# Reading a nanobody interface, mutation by mutation

The target is a DUF2147 domain-containing protein from Polynucleobacter.

Target sequence: MLKKQFILSACVLGLIAGNAHAQATDPAIGVWKTIDDKTNEPSSLIKIDEVNGKLEGTIIKTFPKPNEKPLVYCTLCKDDRKDKPILGMKIMTDLRRDKPGVWIDGKILDPEEGEIYRVKIATEDGKKMDVRGYIGVPLLGRTQVWYKAEQ

Starting nanobody, numbered sequentially rather than by an antibody scheme: QVQLQESGGGLVQAGDSLRLSCTTSGSTFGKLDLGWFRQAPGEEREFGASIEYNGSTDYADSVKGRFTISRDNAKNTVYLQMNSLKAEDTAVYYCAANPASSLRRLNGDLYWGQGTQVTVSS

Predicted complex (target, then binder):
Amino acid sequence: MLKKQFILSACVLGLIAGNAHAQATDPAIGVWKTIDDKTNEPSSLIKIDEVNGKLEGTIIKTFPKPNEKPLVYCTLCKDDRKDKPILGMKIMTDLRRDKPGVWIDGKILDPEEGEIYRVKIATEDGKKMDVRGYIGVPLLGRTQVWYKAEQ
Amino acid sequence: QVQLQESGGGLVQAGDSLRLSCTTSGSTFGKLDLGWFRQAPGEEREFGASIEYNGSTDYADSVKGRFTISRDNAKNTVYLQMNSLKAEDTAVYYCAANPASSLRRLNGDLYWGQGTQVTVSS
């Protein structure tokens, strides 16, 4: 009886052997720094989590640009996010796993434009992530590179 | 200012294989996203397959598992290997290119080739 409890405790604490079928953390999960492709400066931090088998992304920090009025609310949004605070907003949803580090068929909101695009993401090393927003098919799209944030 | 030239179309029988090629000029090939569309008579042009500059691929459901897109950056060429061809694959096949640009504008026009005819007889 004690021996079984001790083994269970060691499995949970030591190697996650009992949960090996569930617990390799996908390299896309974590906090990612987005880069403005025109200024090459940080734009935001996005926290990516897996919820019910899909990835979701939430803005947890914004970096204001010099000489621009900060965008605080999604005034151009057309759905239930209209006029809501951008900080804390869930902007990525419905990403389904294709394979480890590769998630497809999602949606992403651009809170500056209020437009929703389809999105797919890919990362091999968990340090750089290709994020492709597109209309219809992925060829009709563009790719940003996001970088894993330092804690 | 990308020029695209398709080749390799023709008449084949159902079940046959065919490989299309598309050679590019006028831009840096390694920065292009490339794809194949097709248009049957009386139909709208439809997506077939694409390959991004980083090698990521996508396929329409109607061709997945039968068609393979690939690229050879040294030859500035994208390929479409078409296996297990069916009569419904009969179409003009167009090569398309999407050059890199700002993510703020996802509605950029594709560059198109003139097309190559593929006819699959039963």

All structures and binding outcomes here are a computer model's predictions, not measurements.

## 1. A100L/S102H/L106F

In the computational model, does A100L/S102H/L106F tighten or loosen the complex? It loosens it greatly, so the starting design remains the incumbent, the best design so far.

In the binder's CDR3 loop, Leu106 rests against target Tyr117, Gly133, Gly141 and Arg142, while Ala100 and Ser102 only graze that arginine. The variant cannot be placed reliably on the target, so the loss cannot be traced to one mutation.

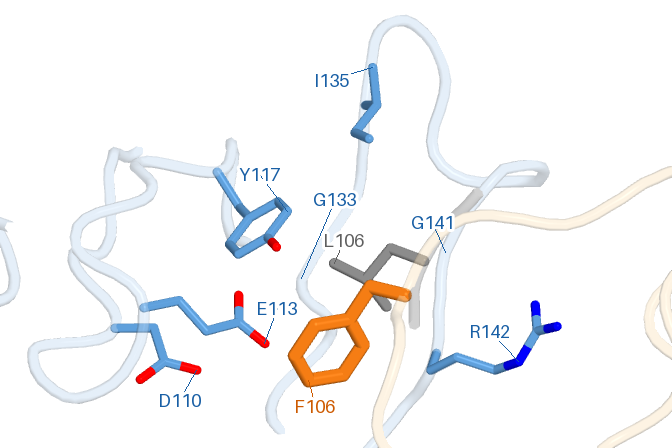
L106F laid onto the starting pose near target Tyr117, Gly133 and Arg142, with the old side chain gray, the new one orange and target residues blue. Only one of the repeated predictions is pictured each time, with dashes for its possible hydrogen bonds; the text goes by what most predictions agree on, which may be fewer bonds.

## 2. E52Y/S56L/S101N/L103D

Is E52Y/S56L/S101N/L103D a gain or a loss for binding, in your view? It is a predicted gain, and this variant becomes the incumbent.

In CDR2, Glu52 forms salt bridges with target Lys120 and Arg132; Tyr52 instead packs against target Arg132 and Pro138. Leu56 trades serine's hydrogen bond to target Lys120 for contact with Asp130, while the backbone of binder Thr57 picks up the lysine. Both mutated CDR3 residues let go of target Arg142. Added packing may outweigh the lost polar bonds, but no mutation can be credited alone.

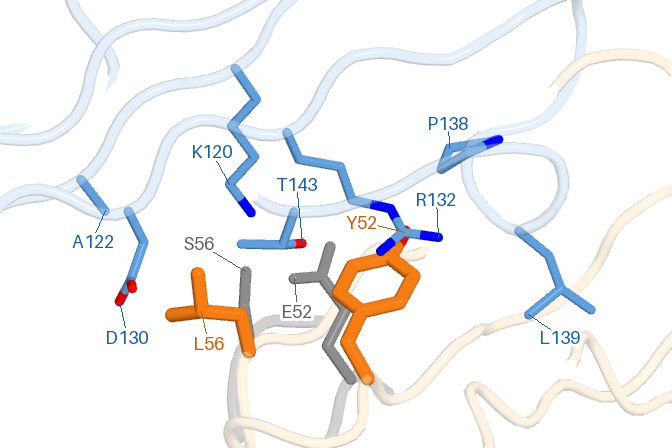
E52Y and S56L beside target Lys120, Asp130, Arg132 and Pro138.

## 3. Y53Q/L56I/D58L/R104N

Would Y53Q/L56I/D58L/R104N make a stronger or a weaker candidate? Much weaker, the model suggests, and the incumbent stays.

The incumbent's Asp58 pairs with target Lys120 and touches Pro138, while its Tyr53, Leu56 and Arg104 lean on target Thr143, Asp130 and Lys38, respectively. Leucine cannot replace a salt bridge, which may contribute, but there is no dependable structure of the variant to check.

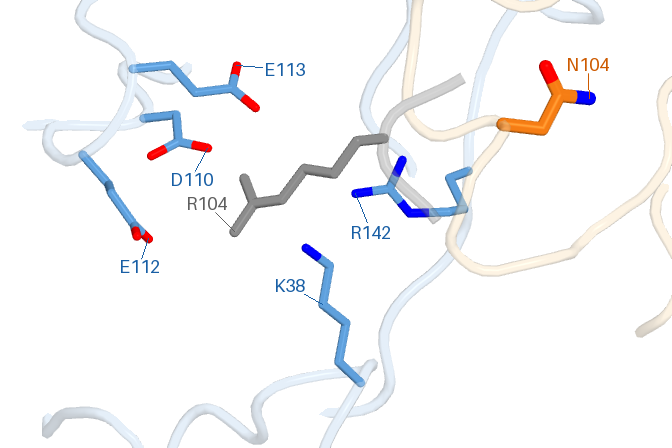
R104N laid onto the incumbent's pose near target Lys38, Glu112 and Arg142.

## 4. L34I/L56N/R104N

The L34I/L56N/R104N variant and the incumbent bind about equally: true or false? True, by prediction, and the mutations are not kept.

In CDR1, Ile34 brushes target Leu139 just as leucine does. Binder Asn56 replaces packing against target Asp130 with a hydrogen bond, and binder Asn104 leaves target Lys38 to skim Asp37 and Arg142. These positions seem tolerant, so R104N alone is unlikely to explain the previous loss.

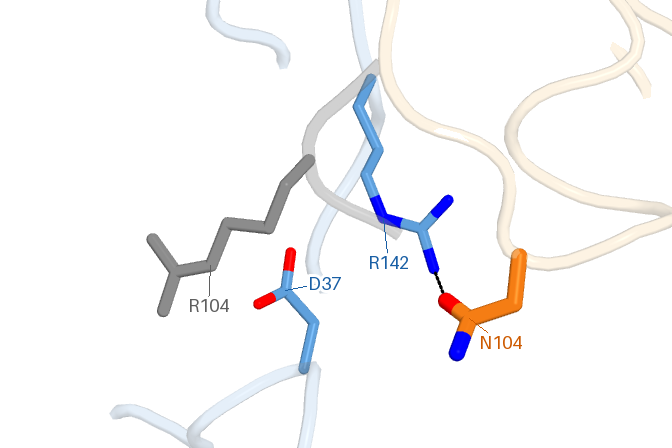
R104N near target Asp37 and Arg142, with the old binder laid onto the new pose.

## 5. Y52E/D103M/L110D

Does Y52E/D103M/L110D strengthen the binder's hold? No, predicted binding gets far weaker, and the variant is dropped.

No credible complex emerges. In the incumbent, Tyr52 lies against target Arg132 and Pro138, binder Asp103 has no lasting partner, and CDR3's Leu110 covers target Leu139 and Leu140. A charged aspartate should suit those greasy leucines poorly, although its effect is not isolated.

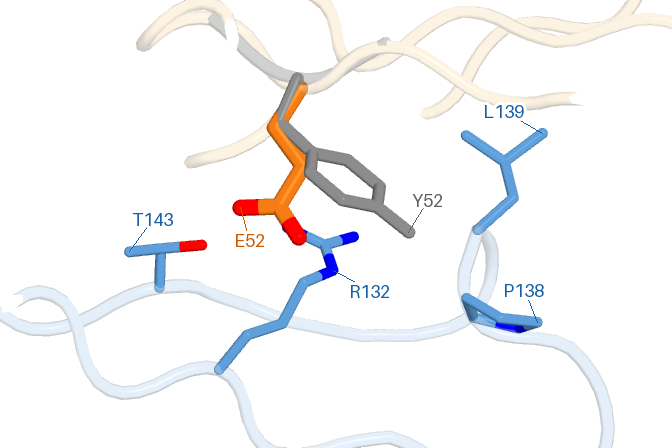
Y52E laid onto the incumbent's pose beside target Arg132 and Pro138.

## 6. L34D/D58E/L106R/G108I

Is L34D/D58E/L106R/G108I likely to harm binding? Yes, severe harm is predicted, and the incumbent stands.

Binder Leu106, nestled against target Tyr117, Gly141 and Arg142, becomes a positive charge beside that arginine. Binder Leu34 and Gly108, which lightly touch target Leu139 and Leu140, gain charge and bulk respectively, and the acid pairing with target Lys120 grows longer. Any of these could hurt, and the variant's placement is too uncertain to tell which.

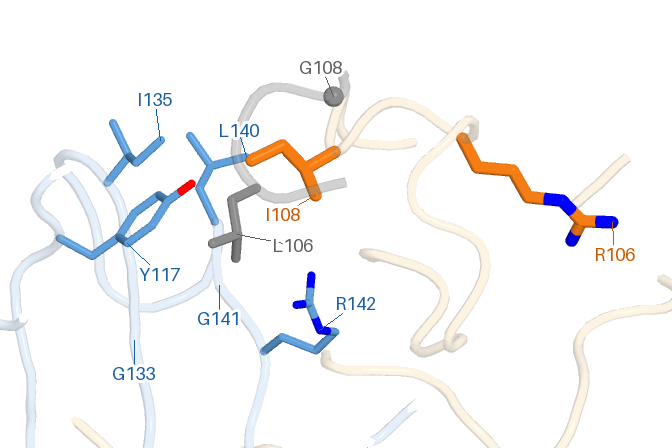
L106R and G108I laid onto the incumbent's pose near target Tyr117, Leu140 and Arg142.

## 7. D109V

Does D109V tighten or loosen the modelled complex? Neither; it holds about as well, and Asp109 stays.

This CDR3 aspartate has no stable contact, and valine only brushes target Leu139 and Leu140. Binder Asn98 loses its hydrogen bonds to the backbone of target Leu139 and Gly141. The contacts do not explain why that costs so little.

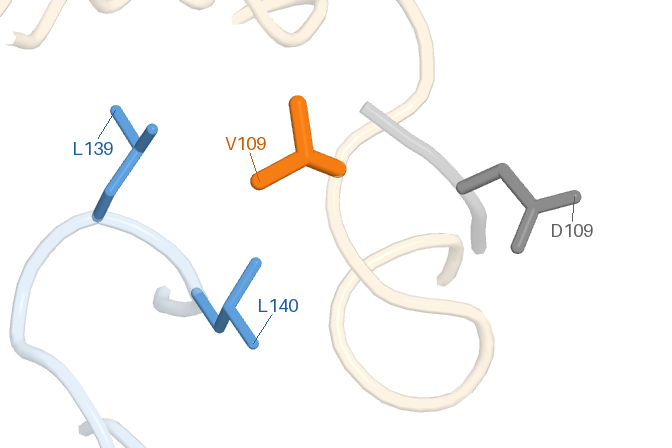
D109V beside target Leu139 and Leu140, with the old binder laid onto the new pose.

## 8. L106W

Would you call L106W a gain or a loss for binding? It is a large predicted gain, and Trp106 joins the incumbent.

Leucine here reaches target Tyr117, Gly141 and Arg142. Tryptophan spreads across target Ile108, Asp110, Tyr117, Val131, Arg132, Gly133 and Gln144, and makes a main-chain hydrogen bond with Arg142. Its broad indole ring probably fills space over the target's strands that leucine leaves empty.

Next door, binder Arg105 gains salt bridges with target Asp110 and Glu112, though binder Thr57 loses its bond to target Lys120. One mutation can thus change what other residues contribute.

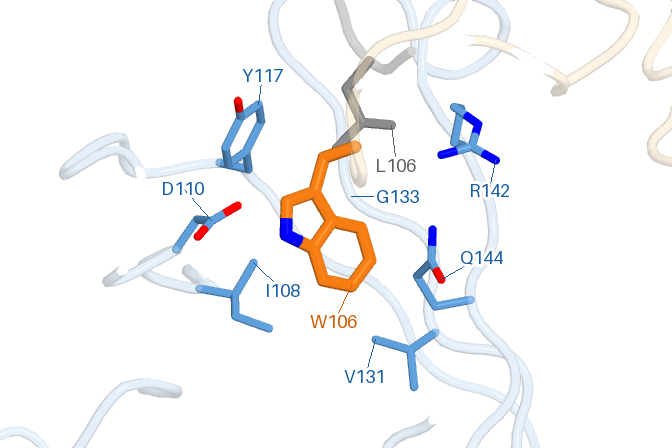
L106W among target Ile108, Tyr117, Val131 and Gln144, with the old binder laid onto the new pose.

## 9. Y52E

Would Y52E make a stronger or a weaker candidate? Far weaker, by prediction, so the incumbent keeps Tyr52.

Glutamate restores the salt bridges to target Lys120 and Arg132 but gives up tyrosine's packing against Pro138 and Leu139. Elsewhere, binder Phe37, Arg104 and Arg105 lose contacts with target Val137, Arg142 and Glu112, respectively. In this particular background, the recovered charge pairs apparently cannot cover the wider losses.

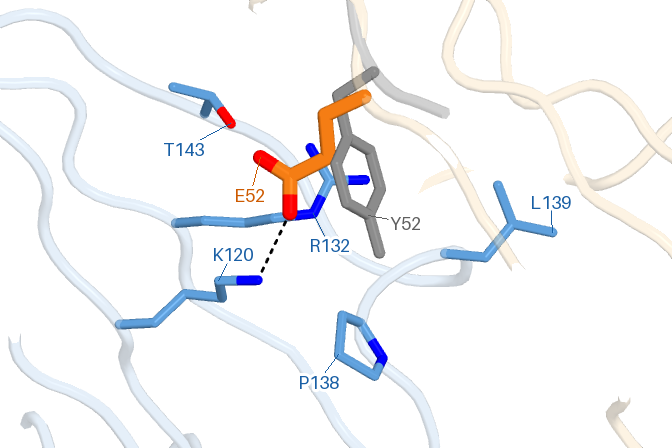
Y52E beside target Lys120, Arg132, Pro138 and Leu139.

## 10. A96Y/S102E/W106Y

True or false: the A96Y/S102E/W106Y variant binds about as well as the incumbent? False; it is predicted to bind far worse and is set aside.

The model finds no trustworthy arrangement. Tyrosine may cover too little of the surface under binder Trp106. However, binder Ala96 and Ser102, which just reach target Leu139 and Arg142, also grow, so crowding is another possibility.

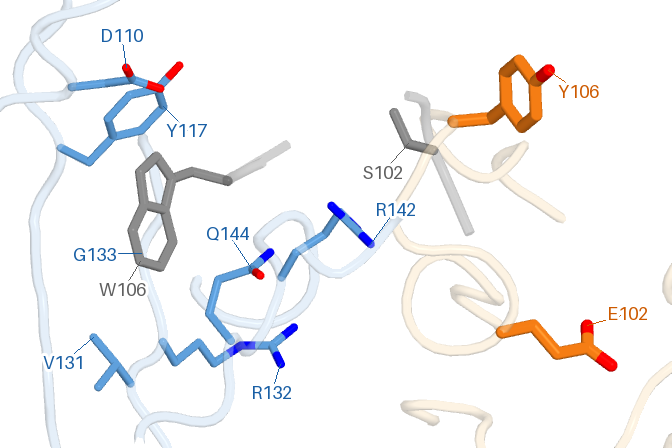
W106Y and S102E laid onto the incumbent's pose near target Tyr117, Arg142 and Gln144.

## 11. N98W/R105K/G108V

Does N98W/R105K/G108V strengthen the grip on the target? No, computed binding weakens sharply, and the incumbent is unchanged.

All three original CDR3 residues make polar bonds: Asn98 to the backbone of target Leu139 and Gly141, Arg105 to target Asp110 and Glu112 among others, and Gly108 to the backbone of target Leu140. Lysine keeps the charge but lacks arginine's forked tip, and the other two mutations add bulk where the chains approach closely. Without a settled pose, these remain suspicions.

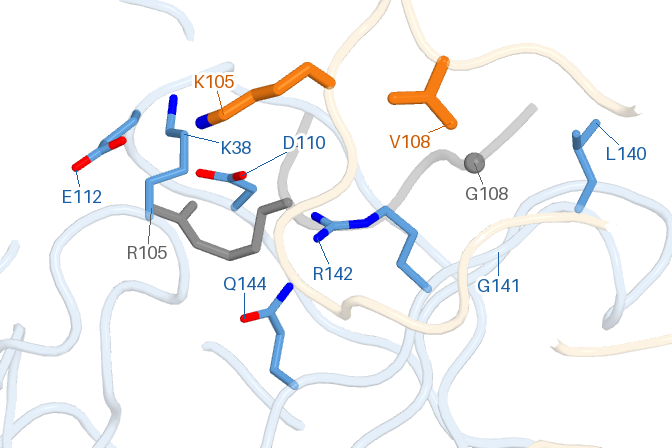
R105K and G108V laid onto the incumbent's pose near target Asp110, Glu112 and Leu140.

## 12. D109V

Is D109V likely to be harmful now that the binder carries Trp106? Yes, it is predicted to weaken binding, and Asp109 stays.

Aspartate grazes target Leu140, and valine adds only a faint touch of Leu139. The binder shifts, gaining contacts through its Phe47, Leu56 and Thr57 but losing hydrogen bonds from its Asn98 and Ala100 to target Leu139, Gly141 and Arg142. A mutation that is neutral in variant 7 need not be neutral in a new background.

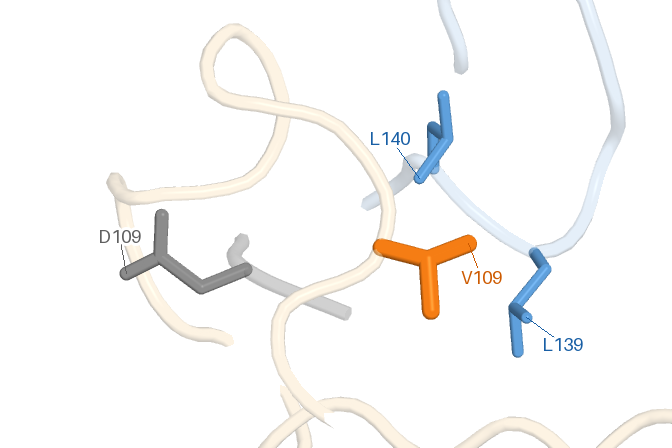
D109V near target Leu139 and Leu140, with the old binder laid onto the new pose.

## 13. Y52E/S102G/N107G

In the model, does Y52E/S102G/N107G tighten or loosen the complex? It tightens it greatly, and all three mutations pass into the incumbent.

Where binder Ser102 hardly meets target Arg142, the glycine's backbone hydrogen-bonds to both that residue and target Lys38. Binder Gly107 exchanges asparagine's contacts with target Tyr117 for a main-chain bond to Gly133, and binder Trp106 now reaches target Trp146. Binder Glu52 bridges target Lys120 and Arg132, while binder Asp58 loses its own bridge to the lysine.

Since Y52E alone is a large loss in variant 9, the glycines as a pair make the difference. Shedding side chains probably lets CDR3 settle closer to the target.

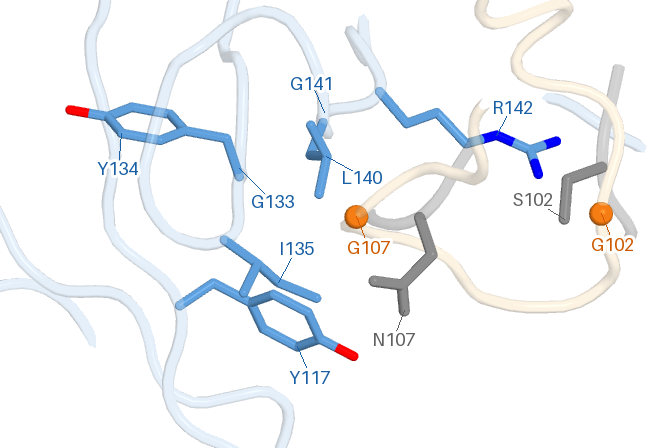
N107G and S102G near target Tyr117, Gly133 and Arg142.

## 14. D103E

Is D103E, in your view, a gain or a loss? It is a wash in the model, so Asp103 is retained.

Binder Asp103 skims target Lys38 and Arg142, and glutamate adds a hydrogen bond to the lysine through its backbone. Neither acid forms a salt bridge, which may be why side-chain length matters little.

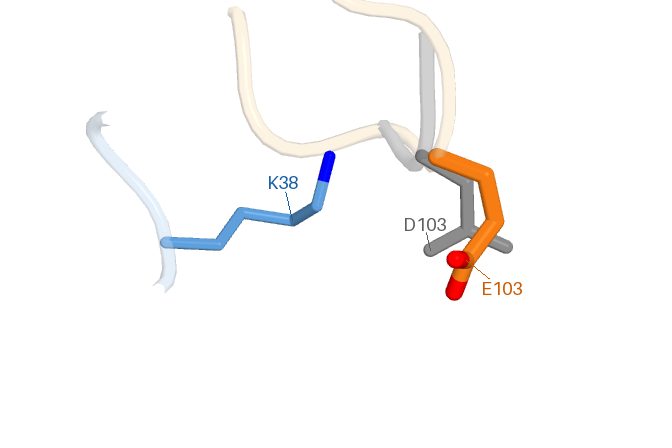
D103E beside target Lys38.

## 15. R105P/G107N/G108T/L110D

Would R105P/G107N/G108T/L110D be a stronger or a weaker candidate? Much weaker, the computation says, and it is discarded.

Proline at binder position 105 can make neither arginine's salt bridges to target Asp110 and Glu112 nor a hydrogen bond from its backbone nitrogen. The glycines bonded to target Gly133 and Leu140 acquire side chains, and binder Leu110 becomes an acid facing two leucines. No reliable complex is available to separate these likely costs.

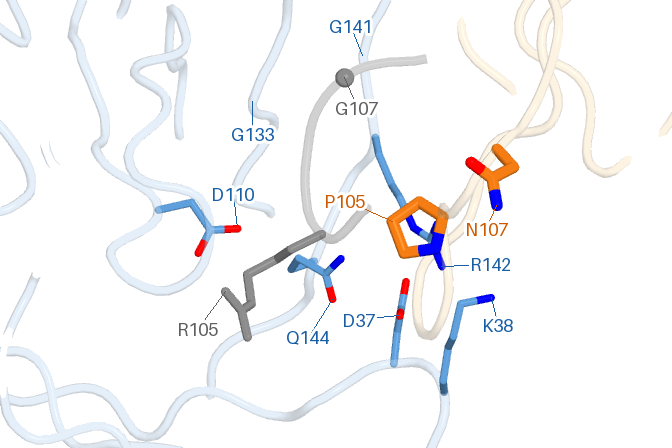
R105P and G107N laid onto the incumbent's pose near target Asp110, Gly133 and Gln144.

## 16. G102N/D103S/G108S/L110Y

The G102N/D103S/G108S/L110Y variant roughly matches the incumbent: true or false? False; its predicted binding is far worse, and nothing is carried forward.

The variant has no convincing placement. Binder Asp103 is peripheral, but Gly102 and Gly108 bond to the target through their backbones and may lack room for even small side chains. Tyrosine may also fit target Leu139 and Leu140 less well than binder Leu110 does.

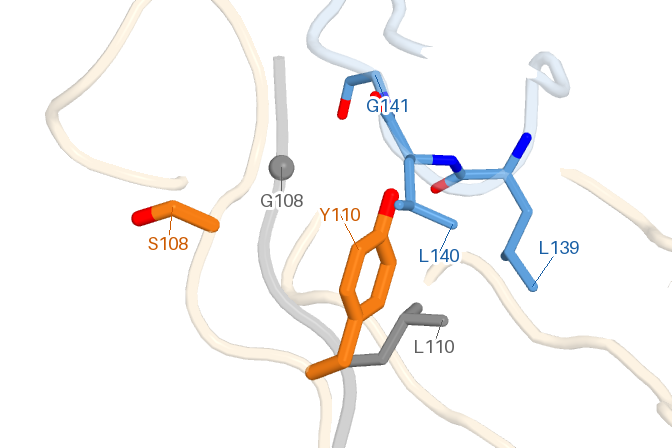
L110Y and G108S laid onto the incumbent's pose beside target Leu139, Leu140 and Gly141.

## 17. W106I/G107S/G108T

Does W106I/G107S/G108T strengthen the binder's hold? No, modelled binding is much weaker, and the incumbent remains.

The pose moves. Binder Ile106 keeps target Tyr117 and Gly133 but trades tryptophan's other partners for Tyr134, Ile135, Gly141 and Arg142. Binder Ser107 and Thr108 lack the glycines' main-chain bonds, and binder Arg105 loses both salt bridges. Hydrophobic contact alone seems a poor substitute for that network.

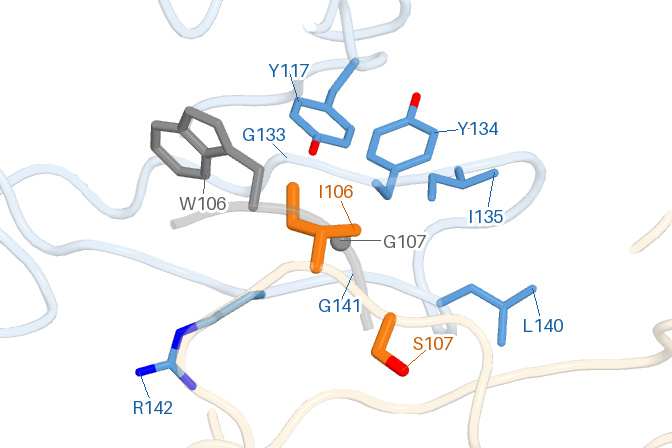
W106I and G107S near target Tyr117, Gly133, Ile135 and Gly141.

## 18. G107Y

Is G107Y likely to harm binding? Yes, the predicted harm is large, and Gly107 stays.

Tyrosine packs against target Tyr117, but glycine's main-chain bond to target Gly133 disappears. Binder Trp106 regains a backbone bond with target Arg142 and loses touch with Trp146. This resembles the arrangement with binder Asn107, suggesting that a side chain here keeps the tryptophan from seating fully.

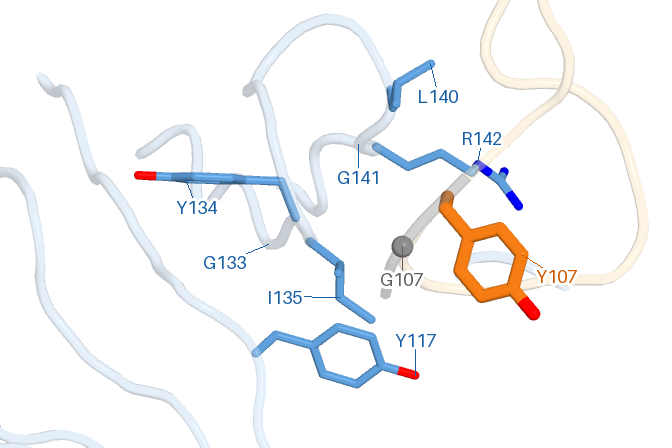
G107Y beside target Tyr117, Gly133 and Arg142.

## What this target wants from a binder

The best design overall is variant 13, predicted to bind far better than the start and differing from it by S56L/S101N/S102G/L103D/L106W/N107G.

Final sequence: QVQLQESGGGLVQAGDSLRLSCTTSGSTFGKLDLGWFRQAPGEEREFGASIEYNGLTDYADSVKGRFTISRDNAKNTVYLQMNSLKAEDTAVYYCAANPANGDRRWGGDLYWGQGTQVTVSS

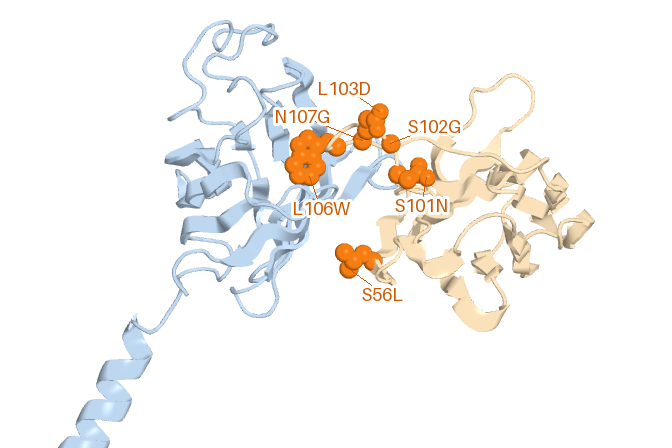
The final complex, with the target pale blue, the binder pale orange and side chains that differ from the start as orange spheres.

The predictions most clearly favor tryptophan at binder position 106, lying across the target's strands by Tyr117, Val131 and Trp146, and glycine at binder position 107. Single mutations support both. Contacts and combined mutations also point to the binder's Gly102 and Gly108 for close backbone bonding, Arg105 for target Asp110 and Glu112, Asn98 for the target's backbone, and a hydrophobic Leu110 for target Leu139 and Leu140.

Outside CDR3, framework Phe37 and Phe47 cover target Leu139 and Val137, and binder Asp33 pairs with target Arg132, though none is tested by mutation. Binder position 52 depends on context: tyrosine is favored before the new glycines arrive, and only glutamate is tried with them. Binder positions 56, 103 and 104 appear more forgiving.

The predictions argue against shrinking the tryptophan, adding side chains to the CDR3 glycines, placing charge against the target's leucines, or replacing binder Asp109 with valine once the tryptophan is present.